Interviewer: The target is a RidA family protein.

Target sequence: MSRRSIEIPGLHHGKAPIPQASLVGPLLVSSGINGLDPDSGTVPETVDGQVSLIFSNIGRILEAAGGAVGDIAKLTFFVRDRAARAVIDPHWVAMFPDAASRPARHTLEQPLADPLLIQCELIAYVAAL

Starting antibody Fv, numbered sequentially along each chain: VH: EVQLVQSGAEVKKPGSSVKVSCKASGGTFGDFIISWVRQAPGQGLEWMGVIGVFSGKTNYAQKFQGRVTITADESTSTAYMELSSLRSEDTAVYYCARERYGSYLLDYWGQGTLVTVSS VL: NFMLTQPHSVSESPGKTVTISCTRSSGSIGSEFVQWYQQRPGSAPTTVIYEDKNRPSGVPDRFSGSIDSSSNSASLTISGLKTEDEADYYCQSYDSDLDIIVFGGGTKLTVL

All structures and binding effects here are computed estimates that await experimental confirmation.

Imagine a candidate that differs from this baseline only by VH p.Phe54Arg. How would its affinity compare?

Designer: Its predicted affinity is lower. VH Phe54, in CDR-H2, rests against target Glu45. Arginine might seem a natural partner for glutamate, but the candidate has no reliable pose to show such a pairing.

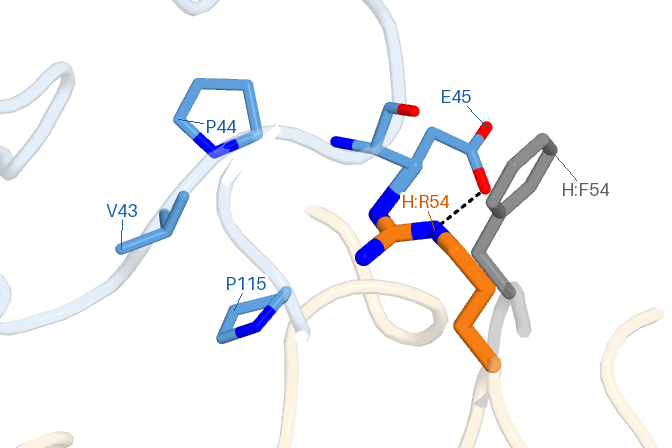
VH p.Phe54Arg near target Pro44 and Glu45, with the old side chain gray, the new one orange and target residues blue. Here and below, any dashes link polar atoms that lie close in one sampled model; the description keeps to bonds found in a majority of the models.

Interviewer: What is your verdict on VH p.Asp31Tyr + VH p.Arg100Leu: a help, a hindrance or neither?

Designer: A predicted hindrance. VH Asp31, in CDR-H1, lies against target Val43 and Pro44 and hydrogen-bonds to the Glu45 backbone. VH Arg100, in CDR-H3, bonds to the backbone of target Asp39 and Ser40, which leucine's side chain cannot do. The new pose is uncertain, and either mutation could be responsible.

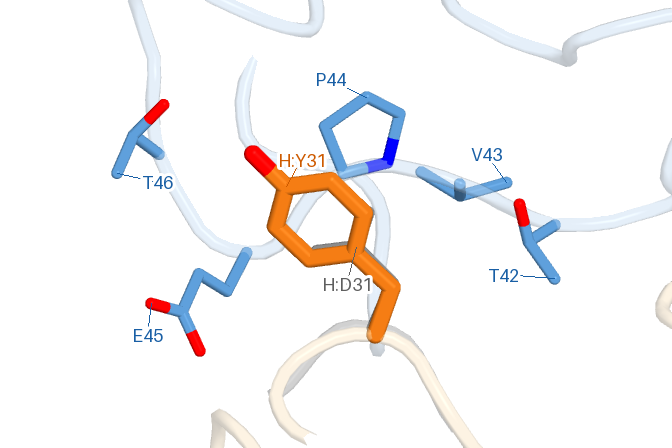
VH p.Asp31Tyr laid onto the earlier pose, near target Val43, Pro44 and Glu45.

Interviewer: Would you expect VH p.Gly30Ser to help the binder engage?

Designer: No, it is expected to hinder engagement. Both residues only graze target Glu45 from CDR-H1, so the contacts don't explain the loss.

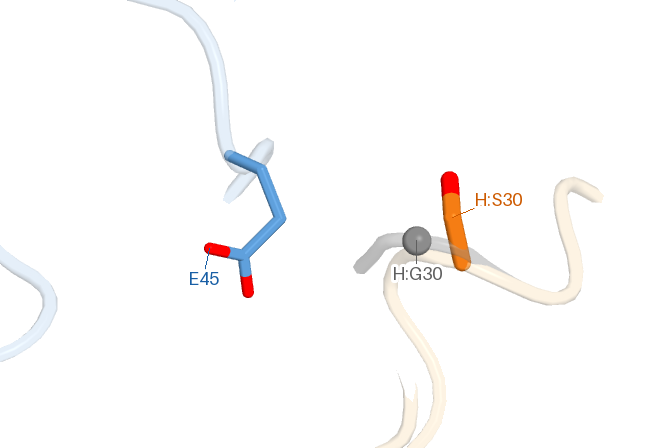
VH p.Gly30Ser near target Glu45.

Interviewer: Is VL p.Glu32Asp + VL p.Phe33Leu stronger or weaker than the baseline?

Designer: Much weaker, as modelled. In CDR-L1, VL Glu32 brushes target Lys15, while VL Phe33 covers target Gly14 and Lys15. Losing a flat ring over glycine may be costly, but with paired mutations and no dependable pose, that is only an inference.

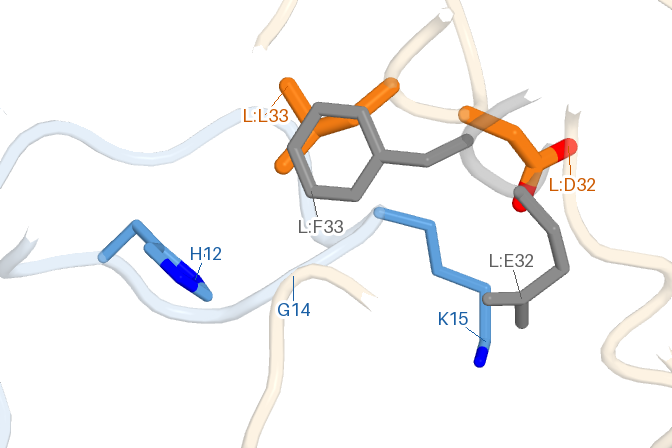
VL p.Glu32Asp + VL p.Phe33Leu near target His12, Gly14 and Lys15.

Interviewer: Judge VH p.Asp31Ala + VH p.Arg100Tyr: does binding drop?

Designer: Yes, predicted binding drops sharply. Alanine lacks the group that bonds to the target Glu45 backbone, and tyrosine probably cannot reproduce arginine's hold on target Asp39 and Ser40. The pose is unresolved, and the effects cannot be separated.

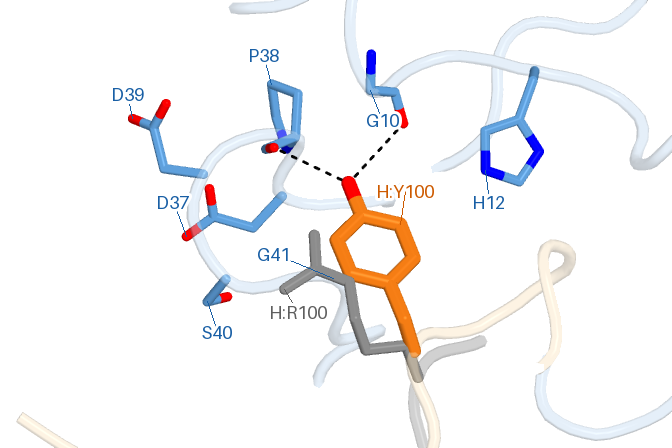
VH p.Arg100Tyr near target Asp39, Ser40 and Gly41.

Interviewer: Suppose VH p.Gly30Asn + VH p.Asp31Tyr + VH p.Ser103His were present. Would this be a poorer binder?

Designer: Yes, a far poorer one by prediction. VH Gly30 and Ser103 only skim target Glu45 and His12, respectively. Losing the hydrogen bond from VH Asp31 is a suspect, as is added bulk, but no trustworthy pose decides between them.

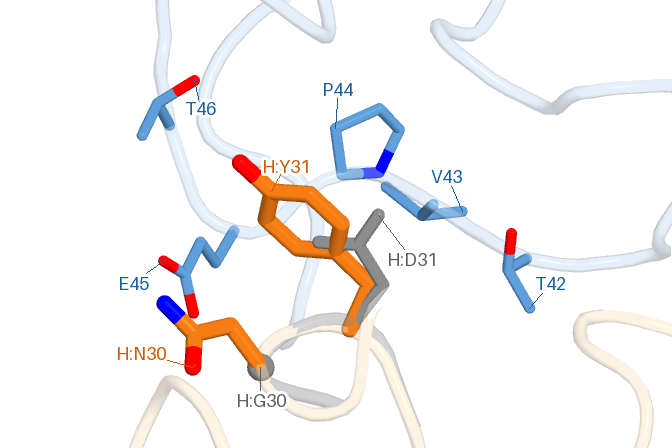
VH p.Gly30Asn + VH p.Asp31Tyr laid onto the earlier pose, near target Val43, Pro44 and Glu45.

Interviewer: Imagine only VL p.Phe33Trp. How would affinity compare?

Designer: Predicted affinity is much higher, and this becomes the baseline. Tryptophan keeps the contacts with target Gly14 and Lys15 and also reaches His12. VH Tyr101 gains a backbone hydrogen bond with that histidine too. The broader ring probably covers this target loop more fully.

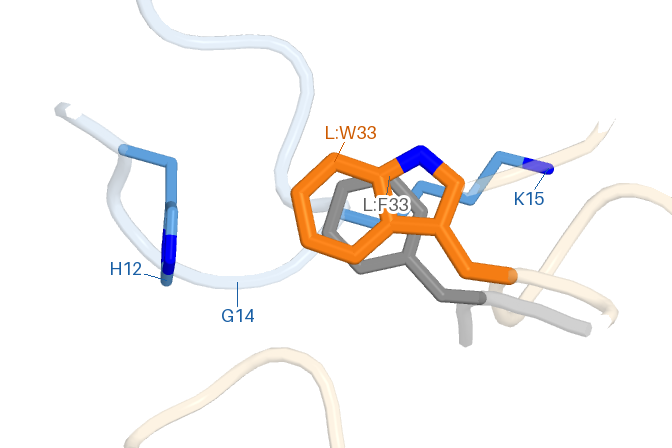
VL p.Phe33Trp near target His12, Gly14 and Lys15.

Interviewer: Your verdict on VH p.Gly30Val + VH p.Phe54Ser + VH p.Gly102Arg: help, hindrance or neither?

Designer: A predicted help, and all three carry forward. VH Val30 now leans on target Glu45, while VH Ser54 gives up most of phenylalanine's contact there. In CDR-H3, VH Gly102 hardly meets the target, whereas arginine bonds to the target His13 backbone and lies against Gly14. That reach plausibly helps, though no candidate isolates it.

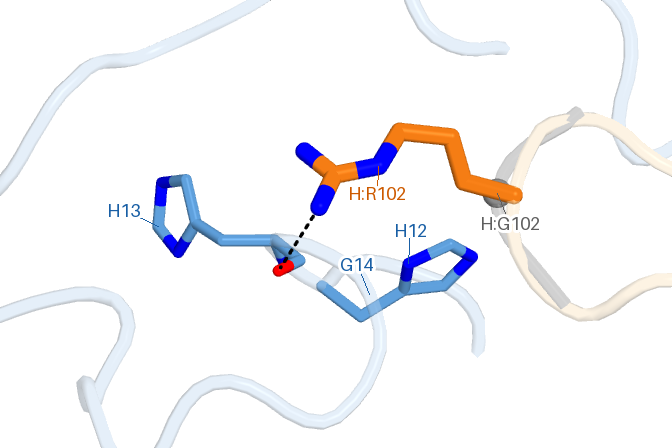
VH p.Gly102Arg near target His12, His13 and Gly14.

Interviewer: Would you expect VL p.Ser31Phe + VL p.Trp33Phe to help engagement?

Designer: No, it is predicted to hinder it greatly. VL Phe31 grazes target Lys15 as serine does, VL Phe33 still meets target His12, Gly14 and Lys15, and VH Ser54 gains contact with target Glu45. The contacts explain little, although the loss agrees with the earlier preference for tryptophan.

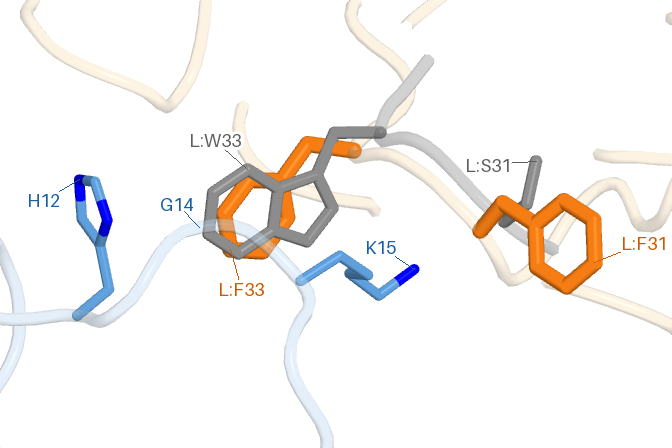
VL p.Ser31Phe + VL p.Trp33Phe near target His12, Gly14 and Lys15.

Interviewer: Is VH p.Asp31Ile stronger or weaker than the baseline?

Designer: Far weaker in the prediction. Here VH Asp31 changes alone, so the loss belongs to this position. No reliable pose emerges, but isoleucine's side chain cannot hydrogen-bond to the target Glu45 backbone. This suggests that hydrophobic bulk beside target Val43 and Pro44 is a poor substitute.

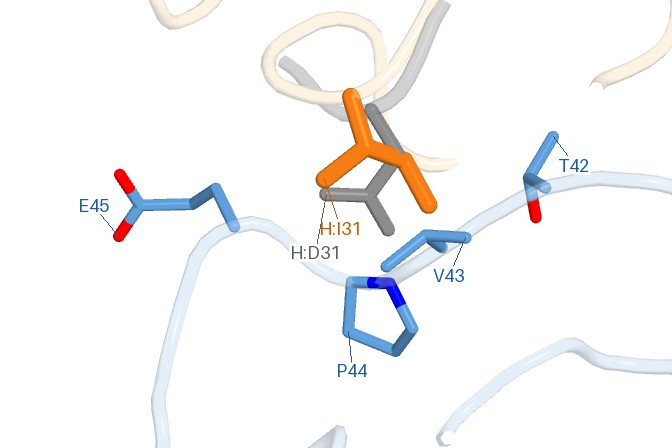
VH p.Asp31Ile laid onto the earlier pose, near target Val43, Pro44 and Glu45.

Interviewer: Judge VH p.Val30Asn + VH p.Arg102Ser + VL p.Trp33Tyr: does binding drop?

Designer: Yes, computed binding drops steeply. New hydrogen bonds do appear: VH Asn30 and Ser54 to target Glu45, VH Ser102 and VL Glu51 to target His12, and VL Tyr33 to the target Gly14 backbone. However, arginine's contacts with target His13 and Gly14 disappear, VH Tyr101 loses its bond to target His12, and VH Glu74 nears the like-charged target Glu45. Extra polar contacts apparently fail to compensate, perhaps because each must displace water.

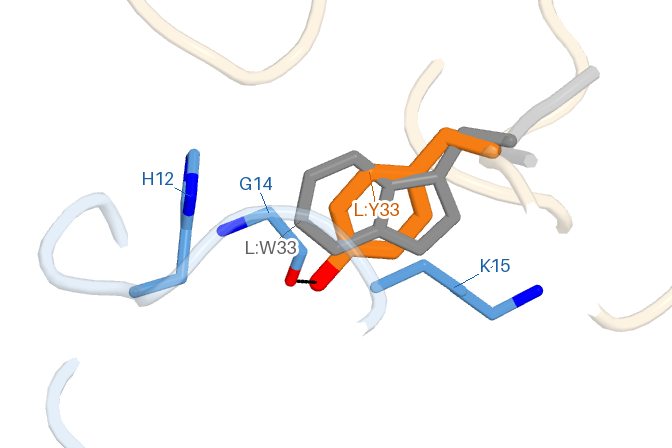
VL p.Trp33Tyr near target His12, Gly14 and Lys15.

Interviewer: Suppose VH p.Ser54Leu + VH p.Ser103Pro + VL p.Glu32Tyr were present. Would the binder be poorer?

Designer: Yes, much poorer, as modelled. VH Ser54 and Ser103 lightly touch target Glu45 and His12, respectively, and VL Glu32 has a backbone hydrogen bond with target Lys15. Proline might distort CDR-H3, but without a credible pose the cause stays open.

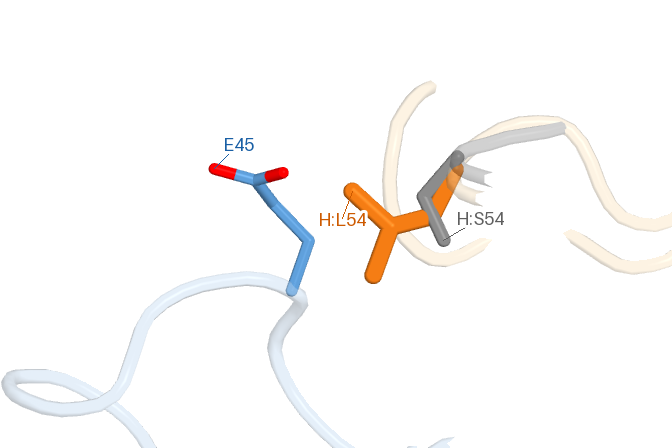
VH p.Ser54Leu laid onto the earlier pose, near target Glu45.

Interviewer: Imagine VH p.Ser54Lys + VH p.Tyr101Trp + VL p.Glu32Leu. How would affinity compare?

Designer: Predicted affinity is much lower. VH Lys54 forms a salt bridge with target Glu45, and VL Leu32 retains the backbone bond with target Lys15. VH Trp101 keeps tyrosine's contacts, including target Leu36, Val43 and Pro115, and adds Leu116. Yet VH Asp31 loses its packing against target Val43, as does VH Arg102 against target Gly14. The local gains may come at the expense of the surrounding fit.

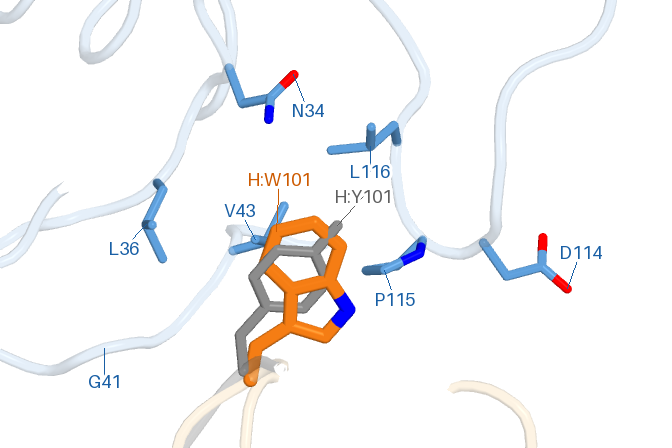
VH p.Tyr101Trp near target Leu36, Val43, Pro115 and Leu116.

Interviewer: Is VH p.Val30Gly + VH p.Gly52Ile a help, a hindrance or neither?

Designer: A predicted help, making this the baseline. In CDR-H2, VH Ile52 reaches target Asp114, where glycine has no steady contact, and VH Ser55 gains a hydrogen bond to that aspartate. VH Gly30 mostly releases target Glu45, while VH Ser54 settles against it.

In exchange, VH Lys57 loses its salt bridge to target Asp114, VH Arg100 a bond to the target Pro38 backbone, and VL Glu32 its bond with target Lys15. VH Asp31 also nears the negative charge of target Glu45 again. Filling the space beside target Asp114 may outweigh these costs, though the mutations are not separated.

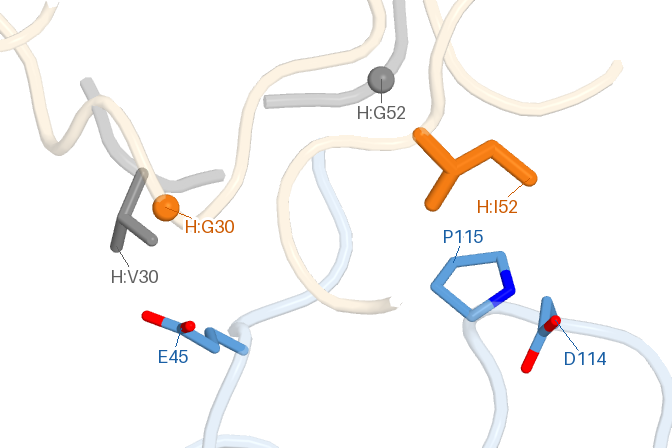
VH p.Val30Gly + VH p.Gly52Ile near target Glu45, Asp114 and Pro115.

Interviewer: Would you expect VL p.Trp33Asp to help engagement?

Designer: No, it is expected to hinder it. Aspartate forms a salt bridge with target Lys15 but leaves His12 and Gly14. VH Tyr101 and VL Gly30 lose their backbone bonds with target His12 and Lys15, respectively, and VH Arg102 shifts its packing from target Gly14 to His13. A charge pair seems worth less here than a broad ring.

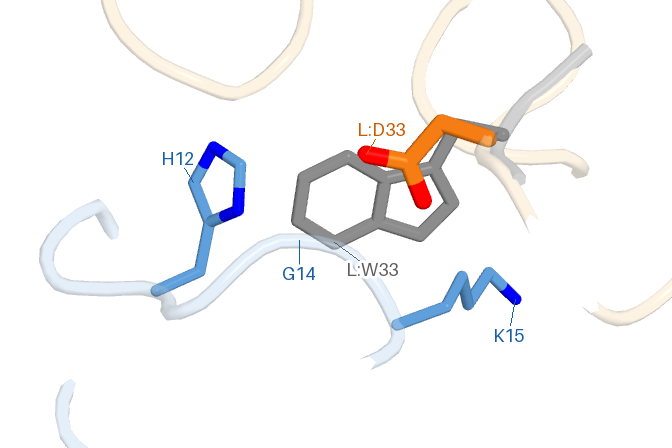
VL p.Trp33Asp near target His12, Gly14 and Lys15.

Interviewer: Which candidate is best overall?

Designer: The one carrying VH p.Gly52Ile + VH p.Phe54Ser + VH p.Gly102Arg + VL p.Phe33Trp. It is predicted to bind far better than the start, with a confidently modelled interface.

Its sequence: VH: EVQLVQSGAEVKKPGSSVKVSCKASGGTFGDFIISWVRQAPGQGLEWMGVIIVSSGKTNYAQKFQGRVTITADESTSTAYMELSSLRSEDTAVYYCARERYRSYLLDYWGQGTLVTVSS VL: NFMLTQPHSVSESPGKTVTISCTRSSGSIGSEWVQWYQQRPGSAPTTVIYEDKNRPSGVPDRFSGSIDSSSNSASLTISGLKTEDEADYYCQSYDSDLDIIVFGGGTKLTVL

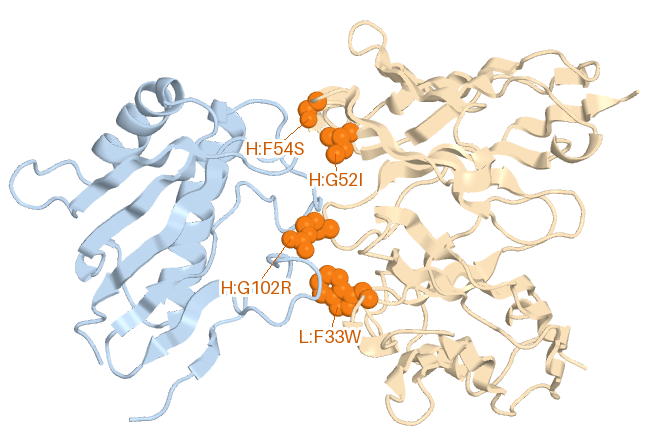
The whole final complex, with the target pale blue, the binder pale orange and side chains that differ from the start as orange spheres.

Interviewer: What does this target want from a binder?

Designer: The predictions favor covering its loops and hydrogen-bonding to their backbone. The clearest preferences are a broad aromatic ring, VL Trp33, over target His12, Gly14 and Lys15, and a short hydrogen-bond acceptor, VH Asp31, at the target Glu45 backbone despite the like charge.

With less direct support, they favor long donors in CDR-H3: VH Arg98 and Arg100 at the backbone around target Ser40, and VH Arg102 at target His13. Aromatic VH Tyr101 occupies the target's hydrophobic patch of Leu36, Val43, Pro115 and Leu116. VH Ile52 and Ser55 offer packing and a hydroxyl to target Asp114, while VL Asp52 pairs with target Lys15.

They disfavor shrinking VL Trp33, making VH Asp31 hydrophobic, or putting serine at VH position 30. Candidates that replace VH Arg100 or put a positive charge at VH position 54 also fare worse. Above all, the predictions favor preserving the existing fit over adding a salt bridge or hydrogen bond at its expense.